# Shaping a nanobody against a schistosome ADF-H domain

We start with a nanobody of 115 residues that lies across a mostly helical face of its target, an ADF-H domain-containing protein from Schistosomatidae. Every complex we discuss is a computed model, and every outcome is judged from those models, without any measurement.

The target: MSELRVAEISEDTADNLKKFKFRKSQNTVALILKIDKEALKIEPEQILEDITLNNLKDSLPYHQPRYILLSYRYEKEDGRVAFPYCLLFSTPMGSATNLKMMYTTSLTNLMHKSGVTKVFELRDLEELSDEWLQENLDRTT

The starting nanobody, numbered sequentially along the chain: QVQLQESGGGLVQAGGSLRLSCAASGSVTSLNPLTWYRQAPGKQREWVATMINPRLKIYASSVEGRFTLSRDNAKNTVYLQMNSLKPEDTAVYYCNLYQGGVNYWGQGTQVTVSS

In the middle of the interface, the binder's W47 rests on the target's K100, M101 and T104, and its P33 meets target T108. From CDR2, T50 lies on target T104, I52 on T104, L107 and M111, L56 on V119, and I58 on F89, T104 and E121. Binder Y59 makes a backbone hydrogen bond to target K100, and binder E64 forms a salt bridge with target R123.

Near the target's N-terminus, the binder's Y37, N103 and W105 gather around target L4, while binder Y98 covers target V6. Each step mutates the parent sequence, the best nanobody so far, and is compared with it.

## 1. I58→L/Y98→F

I58→L/Y98→F is predicted to impair binding severely. In the parent, I58 sits on the target's F89, T104 and E121, and Y98 on its V6, but the variant has no reliable docked arrangement. Both mutations look mild: one moves a side-chain branch, and the other removes a hydroxyl. Either could matter in a close fit, and we cannot tell which does.

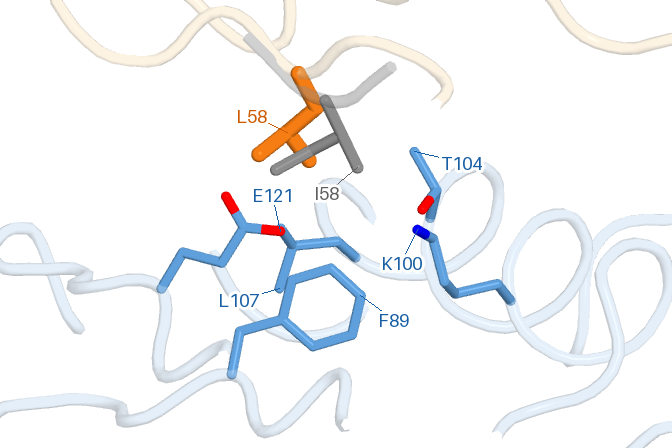
I58→L beside target F89, K100, T104, L107 and E121, with the old side chain gray, the new one orange and the target's residues blue. Throughout, dashed lines are the polar contacts of just the one model drawn; some don't hold up in repeat predictions, and the text doesn't count them.

## 2. I52→L/I58→R/N96→D/N103→I

The predicted effect of I52→L/I58→R/N96→D/N103→I is highly unfavorable, and no convincing complex forms. Arginine brings charge to a partly nonpolar site by target F89, and leucine reshapes the contact with target L107 and M111. Beside target L4, aspartate adds a charge, while isoleucine has no polar group to replace N103's hydrogen bond to that residue's backbone. Any of these could contribute.

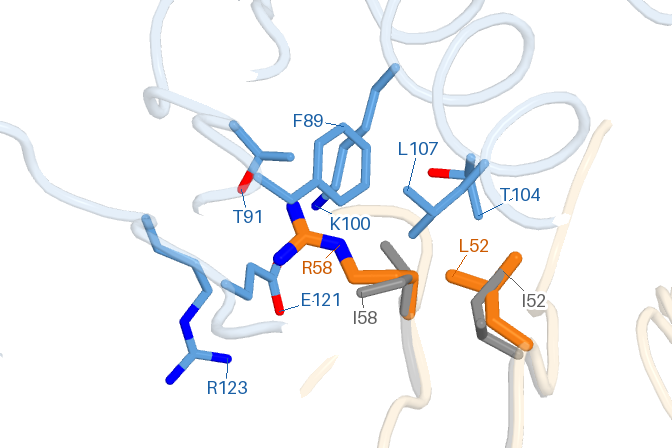
I58→R and I52→L, laid onto the parent's pose, near target F89, T104, L107, E121 and R123.

## 3. N53→V/I58→T/Y59→E/Y98→N

Should we adopt N53→V/I58→T/Y59→E/Y98→N, we expect the target to be held far more weakly. The model finds no dependable placement for the binder. N53 only grazes target M111 in the parent, but I58 and Y98 supply nonpolar packing, and both become smaller and more polar. Glutamate also adds a charge where the binder's backbone meets target K100. We cannot separate these effects.

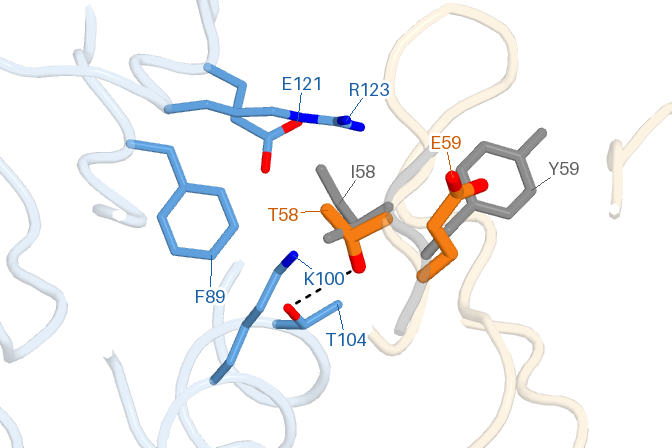
I58→T and Y59→E with target F89, K100, T104, E121 and R123.

## 4. I58→V

Next comes I58→V, and the result is predicted to bind about as tightly as the parent. Valine keeps the contacts with target T104 and E121 and trades F89 for K100. Like isoleucine, it is nonpolar and branched at the beta carbon, which may be why it fits. With no clear gain, the starting sequence remains our parent.

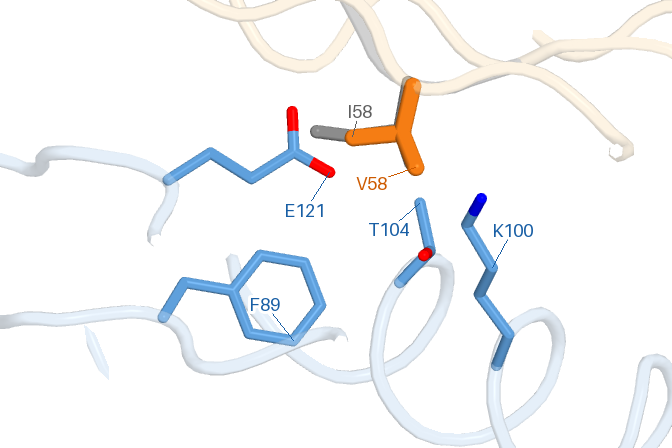
I58→V among target F89, K100, T104 and E121.

## 5. L56→W

For L56→W, predicted affinity shows a steep decline from the parent. Leucine packs against V119 on a target strand, whereas tryptophan leaves no trustworthy pose. Since this mutation comes alone, we can assign the loss to it. Both residues are hydrophobic, so the position seems to care about size and shape as well.

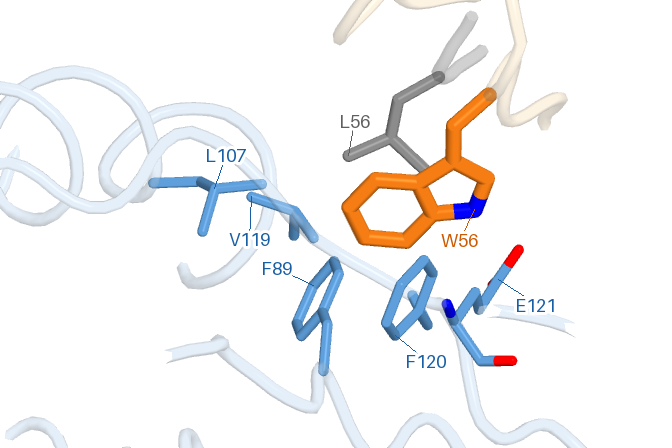
L56→W near target F89, L107, V119, F120 and E121.

## 6. P33→A

With P33→A, the computed affinity rises. Proline packs on target T108, while alanine only brushes it, so the contacts do not explain the gain. Removing the proline ring may let CDR1 settle more comfortably against the helix, though that is an inference. We carry A33 forward in the new parent sequence.

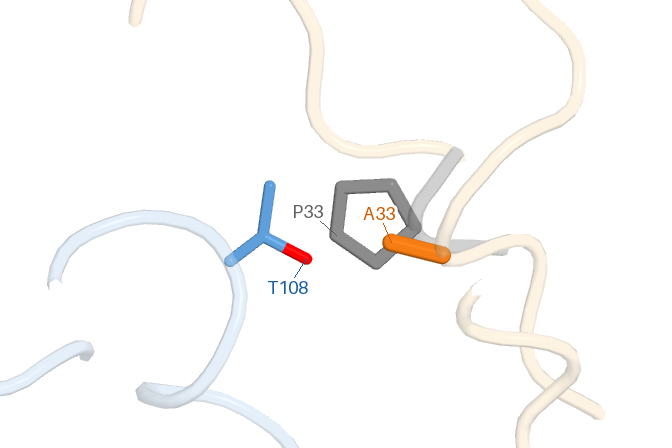
P33→A next to target T108.

## 7. K57→P

K57→P is expected to make no appreciable difference to binding. Lysine and proline alike have only glancing contact with target E121. The lysine's charge evidently contributes little, and the backbone appears to accept proline's restraint. The parent stays as it is.

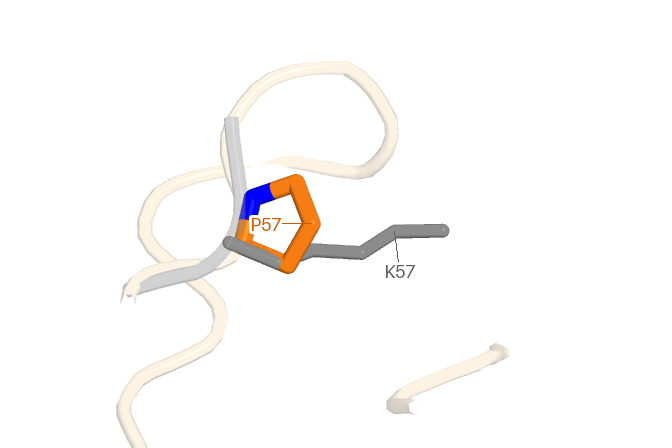
K57→P, with no target residue close enough to be drawn.

## 8. Y59→G

The predicted effect of Y59→G is essentially neutral. The hydrogen bond to target K100 survives, which makes sense because it uses the binder's backbone and needs no tyrosine ring. Nearby, binder E64 loses its packing against target R123, at no evident overall cost. We keep the parent.

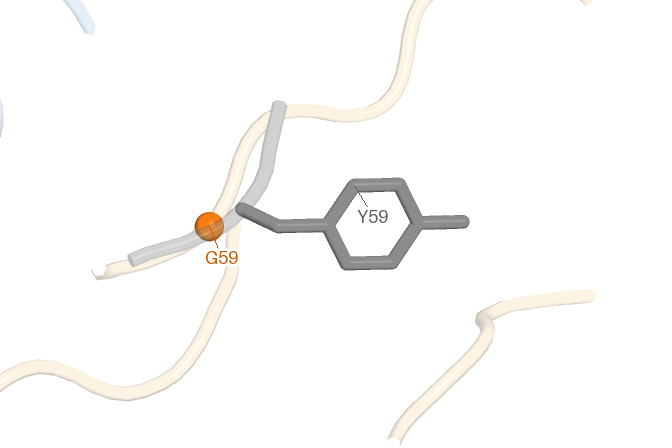
Y59→G, with no target residue near enough to appear.

## 9. L56→A

Should we adopt L56→A, the modelled hold on the target becomes much weaker. Alanine removes most of the side chain that meets target V119, and no credible complex remains. A smaller residue thus fares as poorly as the larger tryptophan, suggesting that leucine provides a particular fit here.

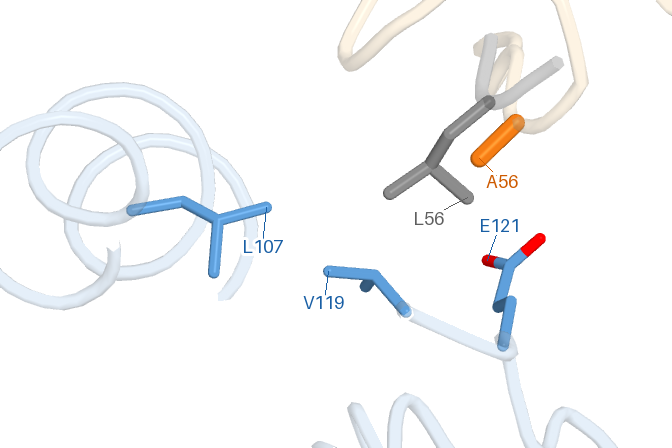
L56→A facing target L107, V119 and E121.

## 10. L56→V/Y59→E/N96→F/Y98→T

Now we evaluate L56→V/Y59→E/N96→F/Y98→T, and the result is predicted to be a far looser binder than the parent, with no well-defined pose. Valine shortens the reach toward target V119, and threonine removes the ring over target V6. Phenylalanine adds bulk beside target L4, and glutamate adds charge near target K100. Our earlier results make position 56 a suspect, but this combination does not isolate it.

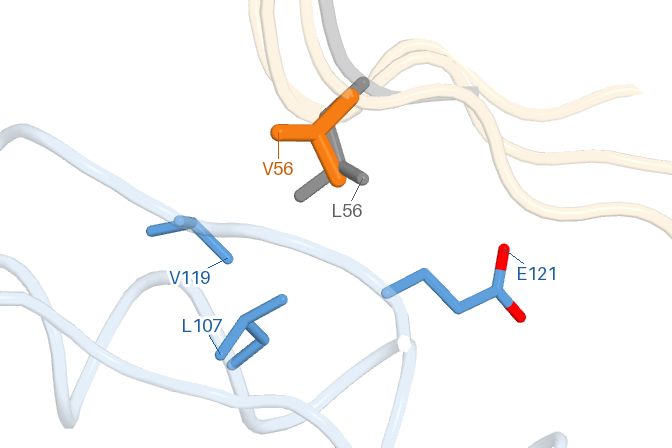
L56→V alongside target L107, V119 and E121.

## 11. N103→D

For N103→D, predicted affinity declines from the parent. Asparagine packs on target L4 and hydrogen-bonds to its backbone; aspartate does neither and merely skims target S2. The two are almost the same shape, but aspartate is charged and lacks the amide hydrogen-bond donor, which plausibly suits this spot less well. We retain N103.

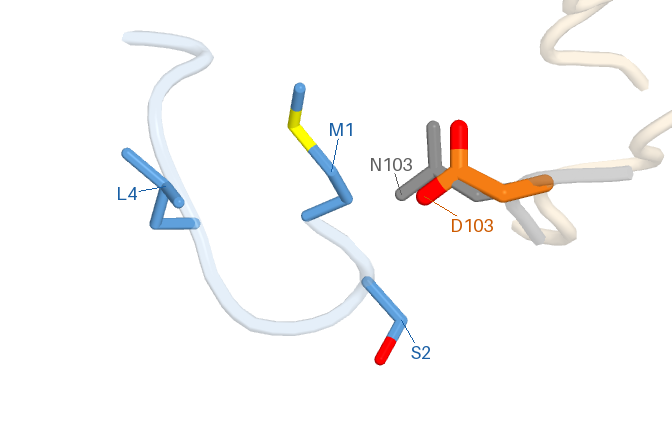
N103→D by target M1, S2 and L4.

## 12. I52→V/N53→T/K57→P/I58→V

With I52→V/N53→T/K57→P/I58→V, the modelled affinity rises. V52 stays on target L107 but gives up M111, which T53 now packs against more fully than asparagine did. V58 retains target F89, T104 and E121, and P57 remains marginal. Elsewhere, binder Y37 gains packing on target M101.

K57→P and I58→V were each neutral alone, which points toward positions 52 and 53, or toward the mutations working together. All four enter the parent sequence.

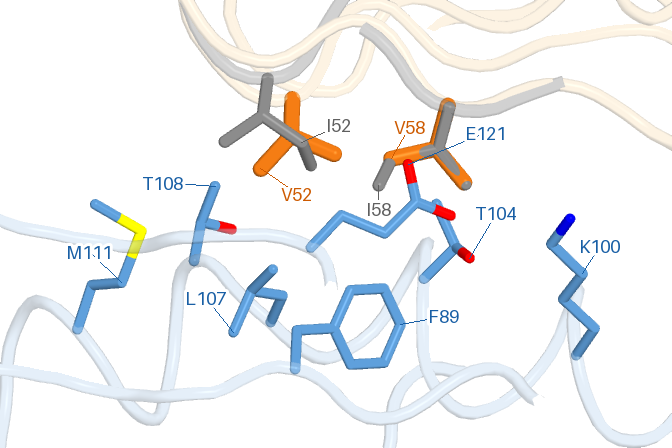
I58→V and I52→V against target F89, K100, T104, L107, M111 and E121.

## 13. S30→G/R55→N

S30→G/R55→N is predicted to improve binding. Neither position has a persistent contact with the target, before or after. What changes is that binder L31 now packs on target T108, M111 and H112. Meanwhile, binder Y37 loses target M101, T53 eases away from target M111, and V58 loses target F89.

Glycine's flexibility could help its neighbor L31 reach the helix, but we cannot credit either mutation alone. We carry both forward.

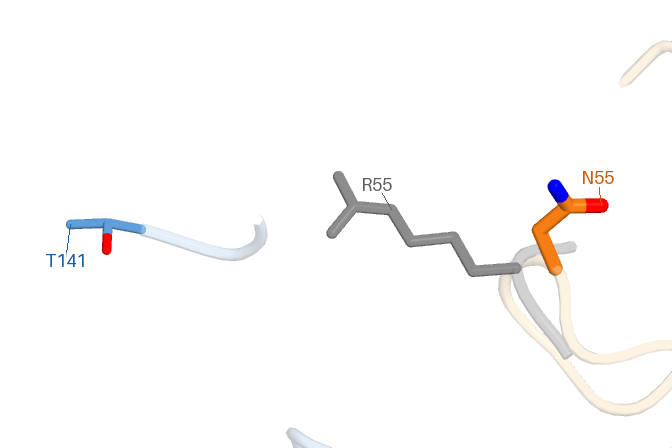
R55→N with target T141.

## 14. L34→I/V52→I/T53→N/V58→I

The predicted effect of L34→I/V52→I/T53→N/V58→I is strongly unfavorable. Three of these mutations restore starting residues. I52 regains target M111, I58 packs on target F89, T104 and E121, and N53 grazes target M111 much as threonine did. Position 34 has no lasting target contact either way.

Binder L31, however, loses its packing on target T108, M111 and H112. That may account for the drop, although we cannot say which mutation displaces it. Contacts gained in one loop need not make up for those lost in another, and we keep the parent.

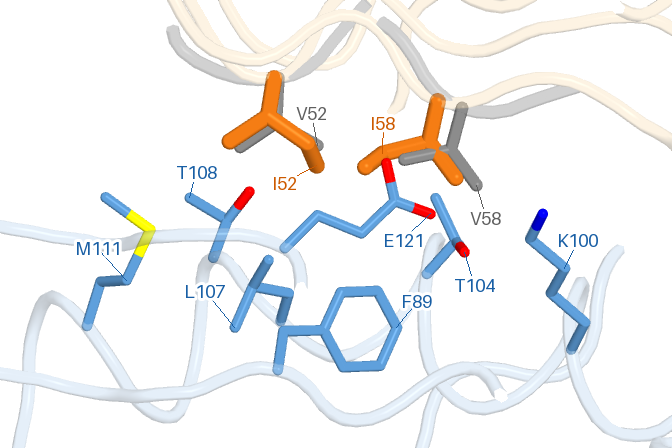
V58→I and V52→I near target F89, K100, T104, L107, M111 and E121.

## 15. L56→K/Y98→R

Should we adopt L56→K/Y98→R, we expect a much weaker grip on the target, and the model offers no reliable pose. In this parent, L56 lightly touches target F89, L107, V119 and E121. Y98 packs on target V6 and N109 and hydrogen-bonds to N109. Long, positively charged side chains may suit neither site, though their individual costs are unknown.

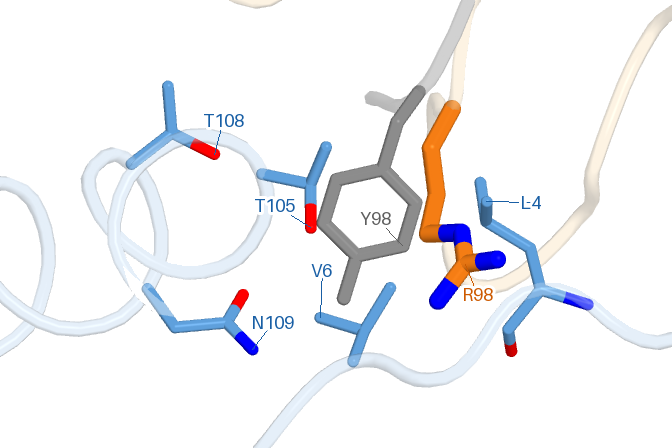
Y98→R, laid onto the parent's pose, near target L4, V6, T105, T108 and N109.

## What this target wants from a binder

Our best design is the one from step 13: QVQLQESGGGLVQAGGSLRLSCAASGSVTGLNALTWYRQAPGKQREWVATMVTPNLPVYASSVEGRFTLSRDNAKNTVYLQMNSLKPEDTAVYYCNLYQGGVNYWGQGTQVTVSS

It carries S30→G/P33→A/I52→V/N53→T/R55→N/K57→P/I58→V. Its modelled interface is confident, and it is predicted to bind far better than the starting nanobody.

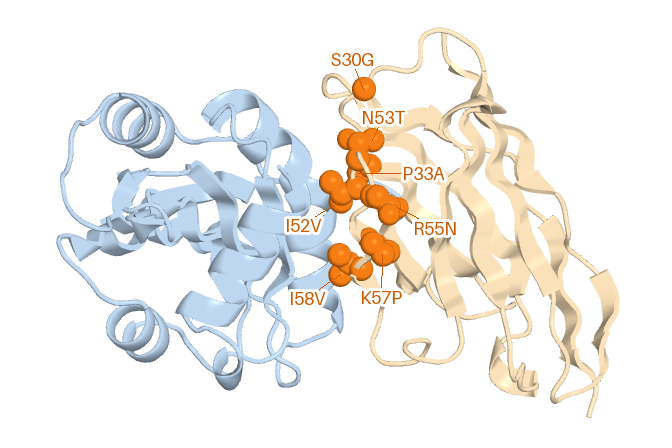
The final complex, with the target pale blue, the binder pale orange and the side chains that differ from the start as orange spheres.

The predictions favor close, largely nonpolar packing along the target's helical face. The binder's aromatic W47 covers target T97, K100, M101 and T104. Compact T50 sits on target T104, V52 on L107, and V58 on K100 and T104. Binder L31 extends the interface over target T108, M111 and H112, in a CDR1 with small residues at 30 and 33.

At one edge, the binder's acidic E64 forms salt bridges with target K100 and R123, and position 59 contributes through its backbone. At the other, binder Y37 and N103 meet target L4, and Y98 offers a ring and hydrogen bonding to the target's V6 and N109 patch. The models prefer neutral asparagine to aspartate at 103, even though its hydrogen bond does not persist in the final design.

They also favor leucine at binder position 56, despite its light final contacts, and valine or isoleucine at 58. They argue against making 56 much larger or smaller, and against combinations that pull L31 off the helix. Replacing Y98 or putting polar residues at 58 also looks risky, though those changes were only tried alongside other mutations.